Editing a minibinder against RuvC

The target is the crossover junction endodeoxyribonuclease RuvC from Myxococcia.

Target sequence: MTTEPRRPCVLGIDPGSSRTGVGLVAPDGTRYRLVHHEVIRAEGDLPDRLVRIRARLAELLAEHAPCSAAFEDVYHGHSVPSVVKLAQARGVALCTVAESGVPIASYPPAVVKRAVTGSGRAEKPQVARMVAAILGLDAPPPADAADALAVALCHAMHPGWQP

Starting binder sequence: QESEAERSRRQQAFRDRLLYLALLFRRLLQQNSPPRKFRGLADQVQENMQKMNASGSASSALEAQLRRLRQRALAEVEARSR

Folding the sequences together gives this model.
Amino acid sequence: MTTEPRRPCVLGIDPGSSRTGVGLVAPDGTRYRLVHHEVIRAEGDLPDRLVRIRARLAELLAEHAPCSAAFEDVYHGHSVPSVVKLAQARGVALCTVAESGVPIASYPPAVVKRAVTGSGRAEKPQVARMVAAILGLDAPPPADAADALAVALCHAMHPGWQP
Amino acid sequence: QESEAERSRRQQAFRDRLLYLALLFRRLLQQNSPPRKFRGLADQVQENMQKMNASGSASSALEAQLRRLRQRALAEVEARSR
């Protein structure tokens, strides 16, 4: 699949069956720069949505060849139907990344929020604003993409991620 | 001519950048980072001060906070270079 050397960029993923956030960042001295962000939108029956997520994520992995990837841990407290759909979307994303050979890490939601905002209980608009501030963006990304970028930044800030 | 809402949003963006740089400083301390990382932080603070002045968004409080953060970063450069 990947025919080129791994790049020093980090993939962050915020899975969801209807909307999956994707963020790619790279270190740039003492800063981080945006490589890519998007929201994978998937419609239709759940199997078709999972196929869409897999297909798009595989394209992004081939295009960007990240050196590592990060996911947010699944948190208890969701309703049973919501947790099942989240777990299915997350499982497809994990499988797709793992198949590409990219190392995977996982972080609790509070750890991700604290890394980018200083508070483990930050609201989504604050996360998006702080992601924009860290990456030097003129405007905050869409919420799902901002969440994925926050996961990527949290991972990139981890002392041992670098190859 | 800039509206009050536009000025408020620009000042919020600079406050967010200050928060990020303060968080970065704390992280660099926790990781016992080498002097070059603190020098890089001081450079980032100076760049943000310059952007704030150029945009006409200067606030004496924000400028003072950025200046103090830069001073703290440069002190760590000196301390860790011995």

All structures and binding effects here are computed rather than measured, and may be mistaken.

Q: The first candidate changes the binder's glutamine 12 to glutamate and glutamine 44 to arginine. Gln12, in helix 1, grazes the target's Arg129. Gln44, in helix 2, hydrogen-bonds to the target's Thr30 and rests against Arg31. Does this candidate hold on more tightly than the starting design, our initial baseline?

A: Seemingly not; its predicted grip loosens greatly, and no reliable pose emerges. Arginine may disrupt the hydrogen bonds and repel the target's Arg31, though either edit could be responsible.

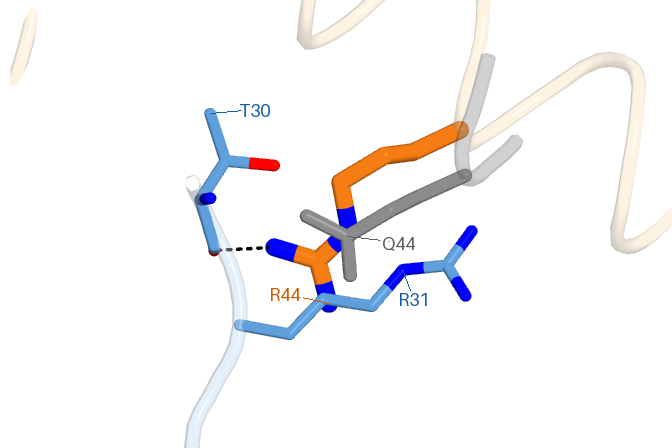
Glutamine 44 to arginine near Thr30 and Arg31, with the old side chain gray, the new one orange and target residues blue. Each close-up shows one of several predicted models, with close polar atoms joined by dashes; the description keeps to bonds found in a majority of the models.

Q: Glycine 40 to aspartate comes with arginine 68 to glutamine. Gly40, in helix 2, brushes the target's Thr30; Arg68, in helix 3, has no lasting target contact. Is this worth synthesizing for tighter binding?

A: No, it is predicted to bind far worse, with no dependable pose. The old contacts do not explain why.

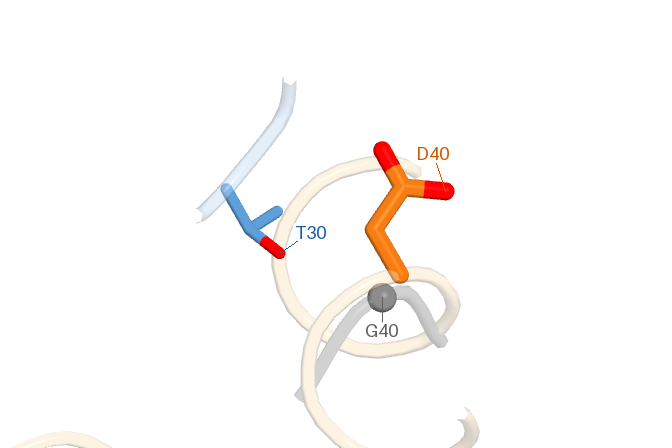
Glycine 40 to aspartate, overlaid on the baseline pose near the target's Thr30.

Q: Glutamine 44 to arginine now accompanies glutamate 47 to glutamine. Gln44 hydrogen-bonds to the target's Thr30, and Glu47, a helical turn away, forms a salt bridge with the target's Arg31. What is the predicted binding consequence?

A: Decline. It is steep, and the pose is uncertain. Removing a negative charge and adding a positive one probably makes helix 2 a poor partner for Arg31.

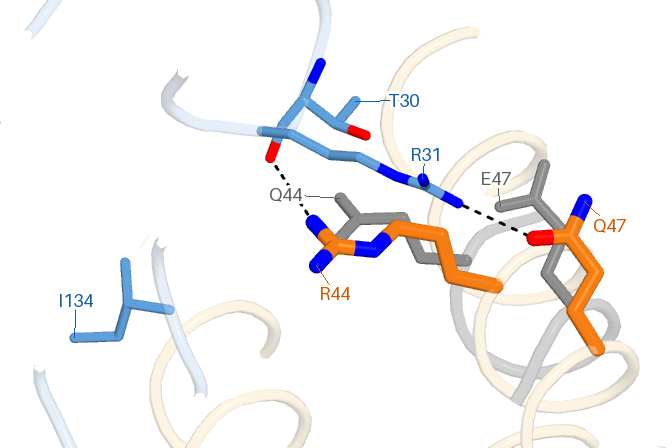
Glutamine 44 to arginine and glutamate 47 to glutamine, with the target's Thr30, Arg31 and Ile134.

Q: What verdict would you give leucine 19 to methionine with glutamine 44 to serine? Leu19, in helix 1, lies against the target's Met130, while Gln44 engages the target's Thr30 and Arg31.

A: Unfavourable; predicted binding goes down. Met19 keeps the Met130 contact, but Ser44 only skims Thr30 and Arg31. Serine is probably too short to make glutamine's hydrogen bonds.

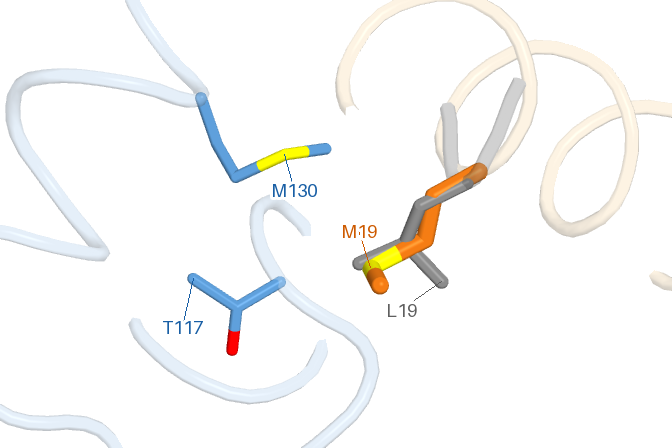
Leucine 19 to methionine beside the target's Thr117 and Met130.

Q: Take leucine 24 to methionine and glutamate 47 to tyrosine. Leu24, in helix 1, lightly touches the target's Thr30, and Glu47 pairs with the target's Arg31. Does this candidate bind less or more avidly than the baseline?

A: Far less avidly, by prediction, and without a settled pose. Uncharged tyrosine cannot keep the salt bridge, which may account for part of the drop.

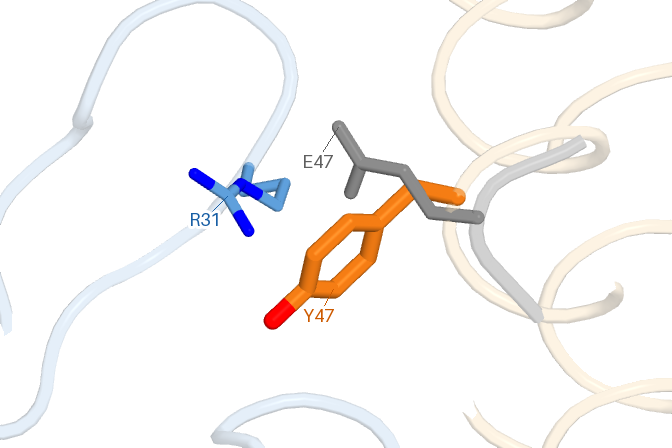
Glutamate 47 to tyrosine near the target's Arg31.

Q: Does glutamine 12 to leucine with glutamate 47 to lysine improve binding? Gln12 just reaches the target's Arg129, and Glu47 bridges to the target's Arg31.

A: No, it makes predicted binding much worse and leaves the pose unresolved. Lysine likely turns attraction to Arg31 into repulsion; leucine's share is unknown.

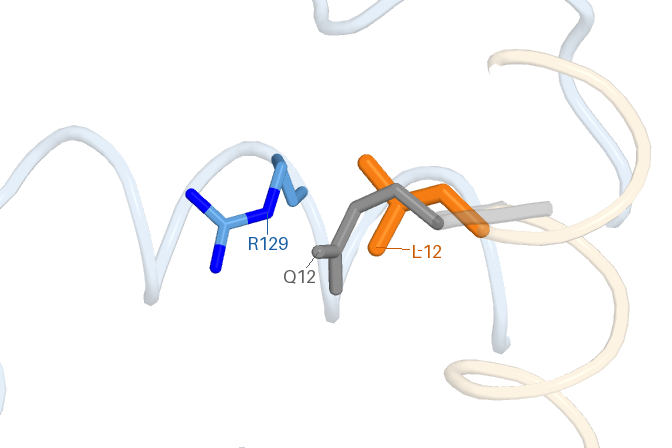
Glutamine 12 to leucine near the target's Arg129.

Q: In helix 1, alanine 22 to serine joins leucine 24 to glutamate. Ala22 makes no consistent target contact, and Leu24 grazes the target's Thr30. Does this candidate hold on more tightly?

A: Seemingly yes; predicted binding improves, and both edits enter the baseline. Ser22 still makes no regular contact, while Glu24 brushes the target's Tyr32. Polar side chains may suit these peripheral positions, but such faint contacts do not explain the gain.

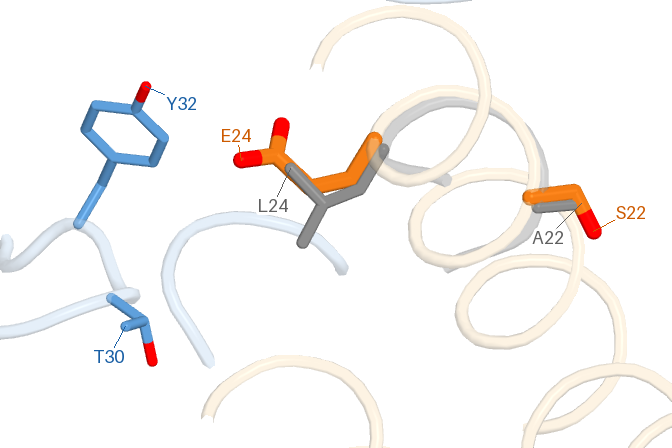
Leucine 24 to glutamate and alanine 22 to serine, with the target's Thr30 and Tyr32.

Q: Is tyrosine 20 to serine with glutamate 47 to alanine worth synthesizing? Tyr20, in helix 1, sits against the target's Ile134, and Glu47 pairs with the target's Arg31.

A: No, it is expected to bind far worse, and no convincing pose appears. Both side chains shrink, presumably sacrificing hydrophobic contact on one helix and a salt bridge on the other.

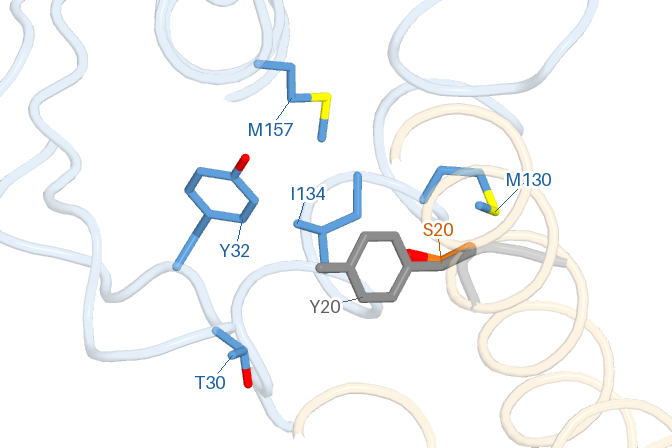
Tyrosine 20 to serine, overlaid on the baseline pose with the target's Thr30, Tyr32, Met130, Ile134 and Met157.

Q: Glutamate 47 to proline alone replaces the salt-bridge partner of the target's Arg31. What verdict describes the predicted consequence?

A: Decline. Pro47 has no sustained target contact. Losing the charge pair is a likely cause, and proline may also distort helix 2.

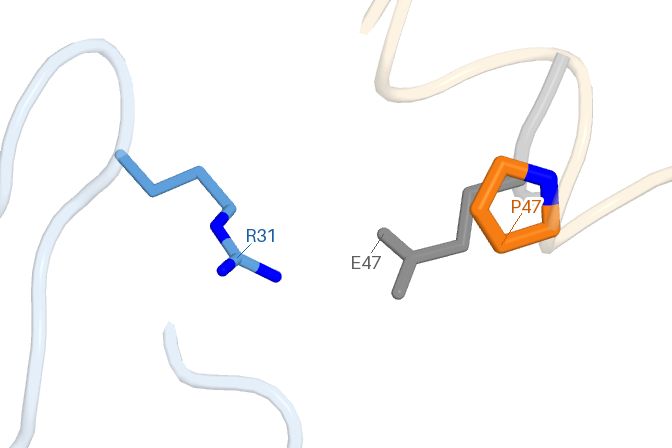
Glutamate 47 to proline beside the target's Arg31.

Q: What is the verdict on leucine 41 to methionine with glutamate 47 to glutamine? Leu41, in helix 2, skims the target's Thr30, while Glu47 bridges to the target's Arg31.

A: Unfavourable; computed binding goes down. Neither new residue keeps a steady contact, and the binder's Lys51 now lies near the like-charged Arg31. Glutamine resembles glutamate in shape, so the missing charge probably matters.

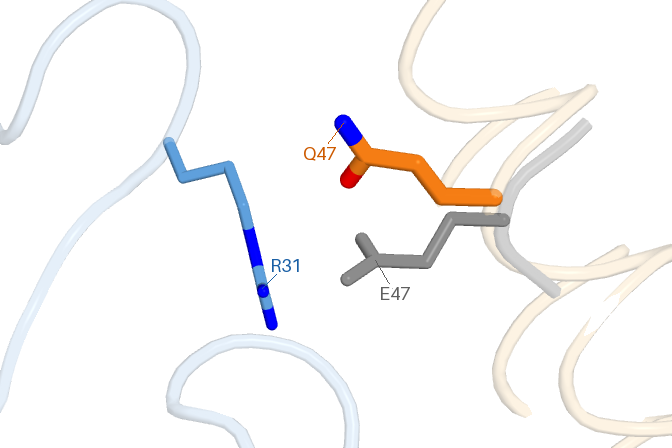
Glutamate 47 to glutamine beside the target's Arg31.

Q: Consider glutamate 24 to threonine and arginine 27 to phenylalanine. Glu24 brushes the target's Tyr32. Arg27, also in helix 1, hydrogen-bonds to the target's Ala115 backbone and leans on Met157. Does this candidate bind less or more avidly than the baseline?

A: Much less avidly in the prediction, with no trustworthy pose. Phenylalanine's ring cannot supply that hydrogen bond, although threonine may also contribute.

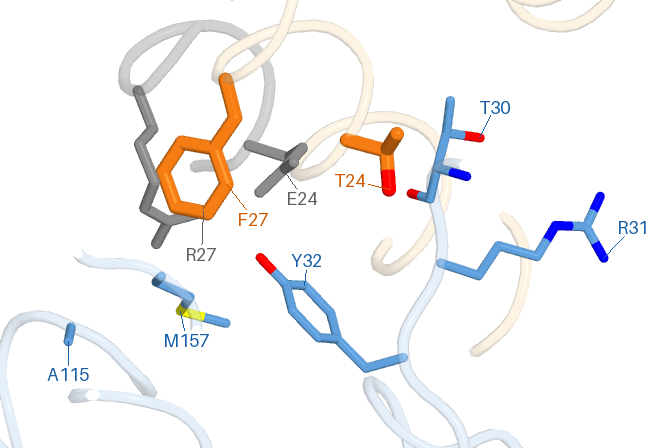
Arginine 27 to phenylalanine and glutamate 24 to threonine, overlaid on the baseline pose with the target's Thr30, Arg31, Tyr32, Ala115 and Met157.

Q: Arg17, in helix 1, rests on the target's Ala133 and hydrogen-bonds to its backbone. Does arginine 17 to phenylalanine improve binding?

A: No, this single edit makes predicted binding far worse, and the pose becomes doubtful. The site seems to prefer a long, flexible hydrogen-bond donor to a rigid ring.

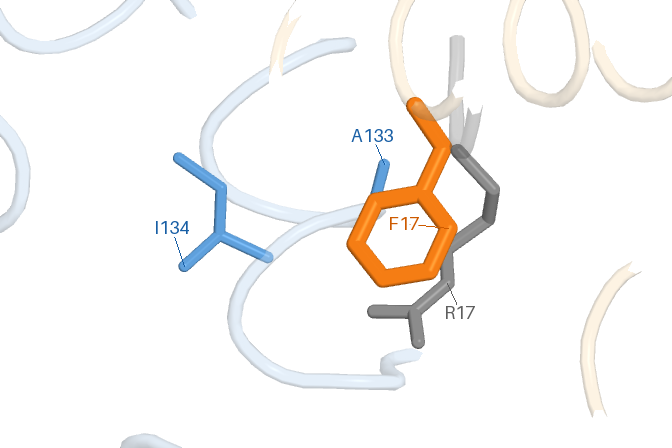
Arginine 17 to phenylalanine near the target's Ala133 and Ile134.

Q: Now take arginine 17 to glutamate with tyrosine 20 to tryptophan. Arg17 bonds to the target's Ala133 backbone, and Tyr20 contacts the target's Ile134. Does this candidate hold on more tightly?

A: Seemingly not; the modelled grip loosens sharply, with no clear pose. Glutamate, like phenylalanine, cannot donate arginine's hydrogen bond. Tryptophan may also be too bulky, but is not tested alone.

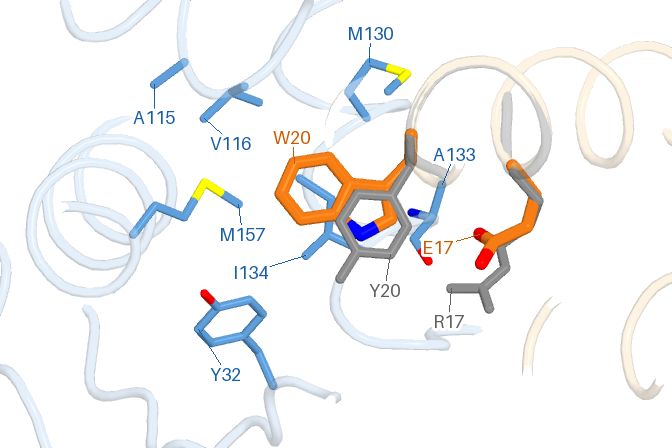
Tyrosine 20 to tryptophan and arginine 17 to glutamate, overlaid on the baseline pose with target residues including Tyr32, Met130, Ala133 and Ile134.

Q: Leu23, in helix 1, lies against the target's Thr117 and Gly118. Is leucine 23 to methionine worth synthesizing for tighter binding?

A: Yes, likely worth it; predicted binding improves, and the baseline takes on Met23. It keeps both contacts and adds the target's Val116. The longer, unbranched side chain probably follows this surface more closely.

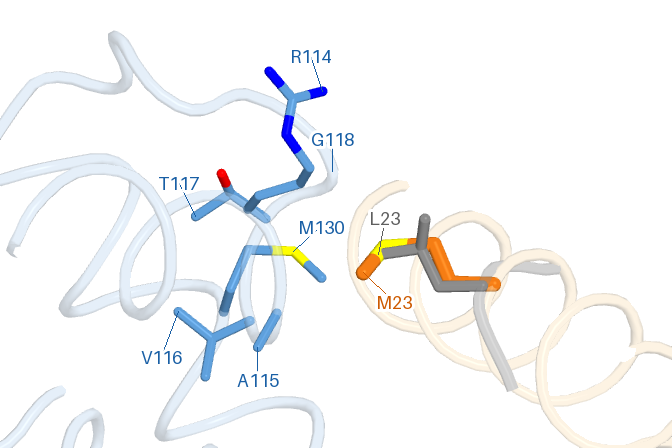
Leucine 23 to methionine beside the target's Arg114 through Gly118 and Met130.

Q: Tyrosine 20 to phenylalanine comes with glycine 40 to aspartate. Tyr20 rests on the target's Ile134, and Gly40 grazes the target's Thr30. What is the predicted consequence?

A: Improvement. Both edits join the baseline. Phe20 contacts the target's Tyr32 as well as Ile134. Asp40 nestles against Thr30, hydrogen-bonds to its side chain and backbone, and forms a salt bridge with the target's Arg31. The binder's Glu24 and Leu28 also settle against Thr30, while Met23 loses the target's Gly118.

Dropping the hydroxyl may suit a hydrophobic patch, and aspartate complements the arginine, but neither edit can take sole credit. Asp40 fared badly alongside Gln68 on the starting design, so context appears to matter.

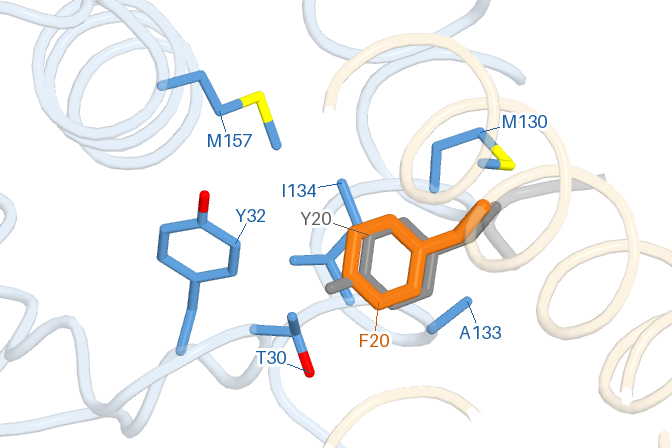
Tyrosine 20 to phenylalanine among the target's Thr30, Tyr32, Met130, Ala133, Ile134 and Met157.

Q: What verdict would you give aspartate 16 to asparagine with leucine 41 to methionine? Asp16, in helix 1, forms a salt bridge with the target's Arg129 and touches Met130. Leu41 brushes the target's Thr30.

A: Unfavourable; predicted binding falls steeply, and no firm pose remains. Neutral asparagine gives up the salt bridge, a plausible cause, though Met41 also appeared in an earlier weakened candidate.

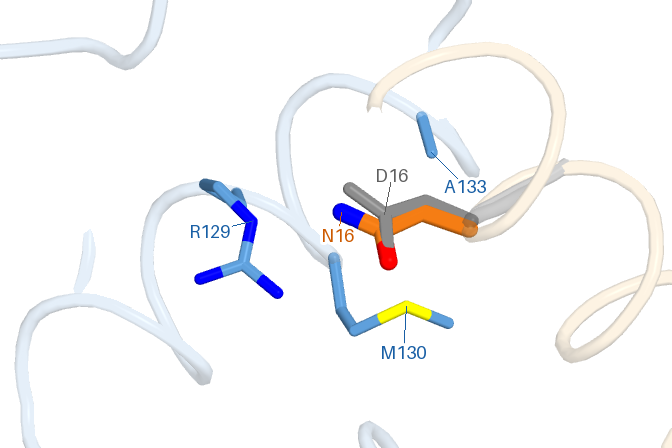
Aspartate 16 to asparagine, overlaid on the baseline pose with the target's Arg129, Met130 and Ala133.

The best design carries tyrosine 20 to phenylalanine, alanine 22 to serine, leucine 23 to methionine, leucine 24 to glutamate and glycine 40 to aspartate. It is predicted to bind far better than the start, with a confidently modelled interface.

Final binder sequence: QESEAERSRRQQAFRDRLLFLSMEFRRLLQQNSPPRKFRDLADQVQENMQKMNASGSASSALEAQLRRLRQRALAEVEARSR

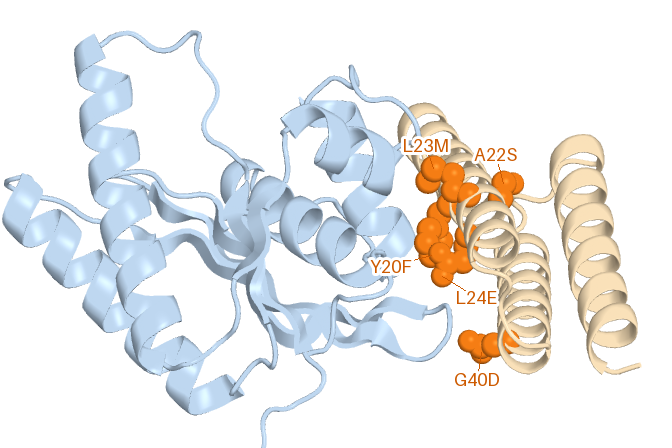
The final complex, with the target pale blue, the binder pale orange and side chains that differ from the start as orange spheres.

On helix 1, the predictions favor an acidic Asp16 facing the target's Arg129 and hydrophobic Leu19, Phe20 and Met23 against the target's Met130, Tyr32, Ile134 and Thr117. They also favor retaining the long side chains of Arg17 and Arg27 beside the target's Ala133 and Met157.

On helix 2, they favor Asp40 and Gln44 hydrogen-bonding to the target's Thr30, with Asp40 and Glu47 supplying negative charge to Arg31. They weigh against positive charges at binder positions 44 and 47, neutralizing 16 or 47, shortening 20 or 44, and replacing the arginines at 17 or 27 with aromatic rings, though most of these warnings rest on paired edits.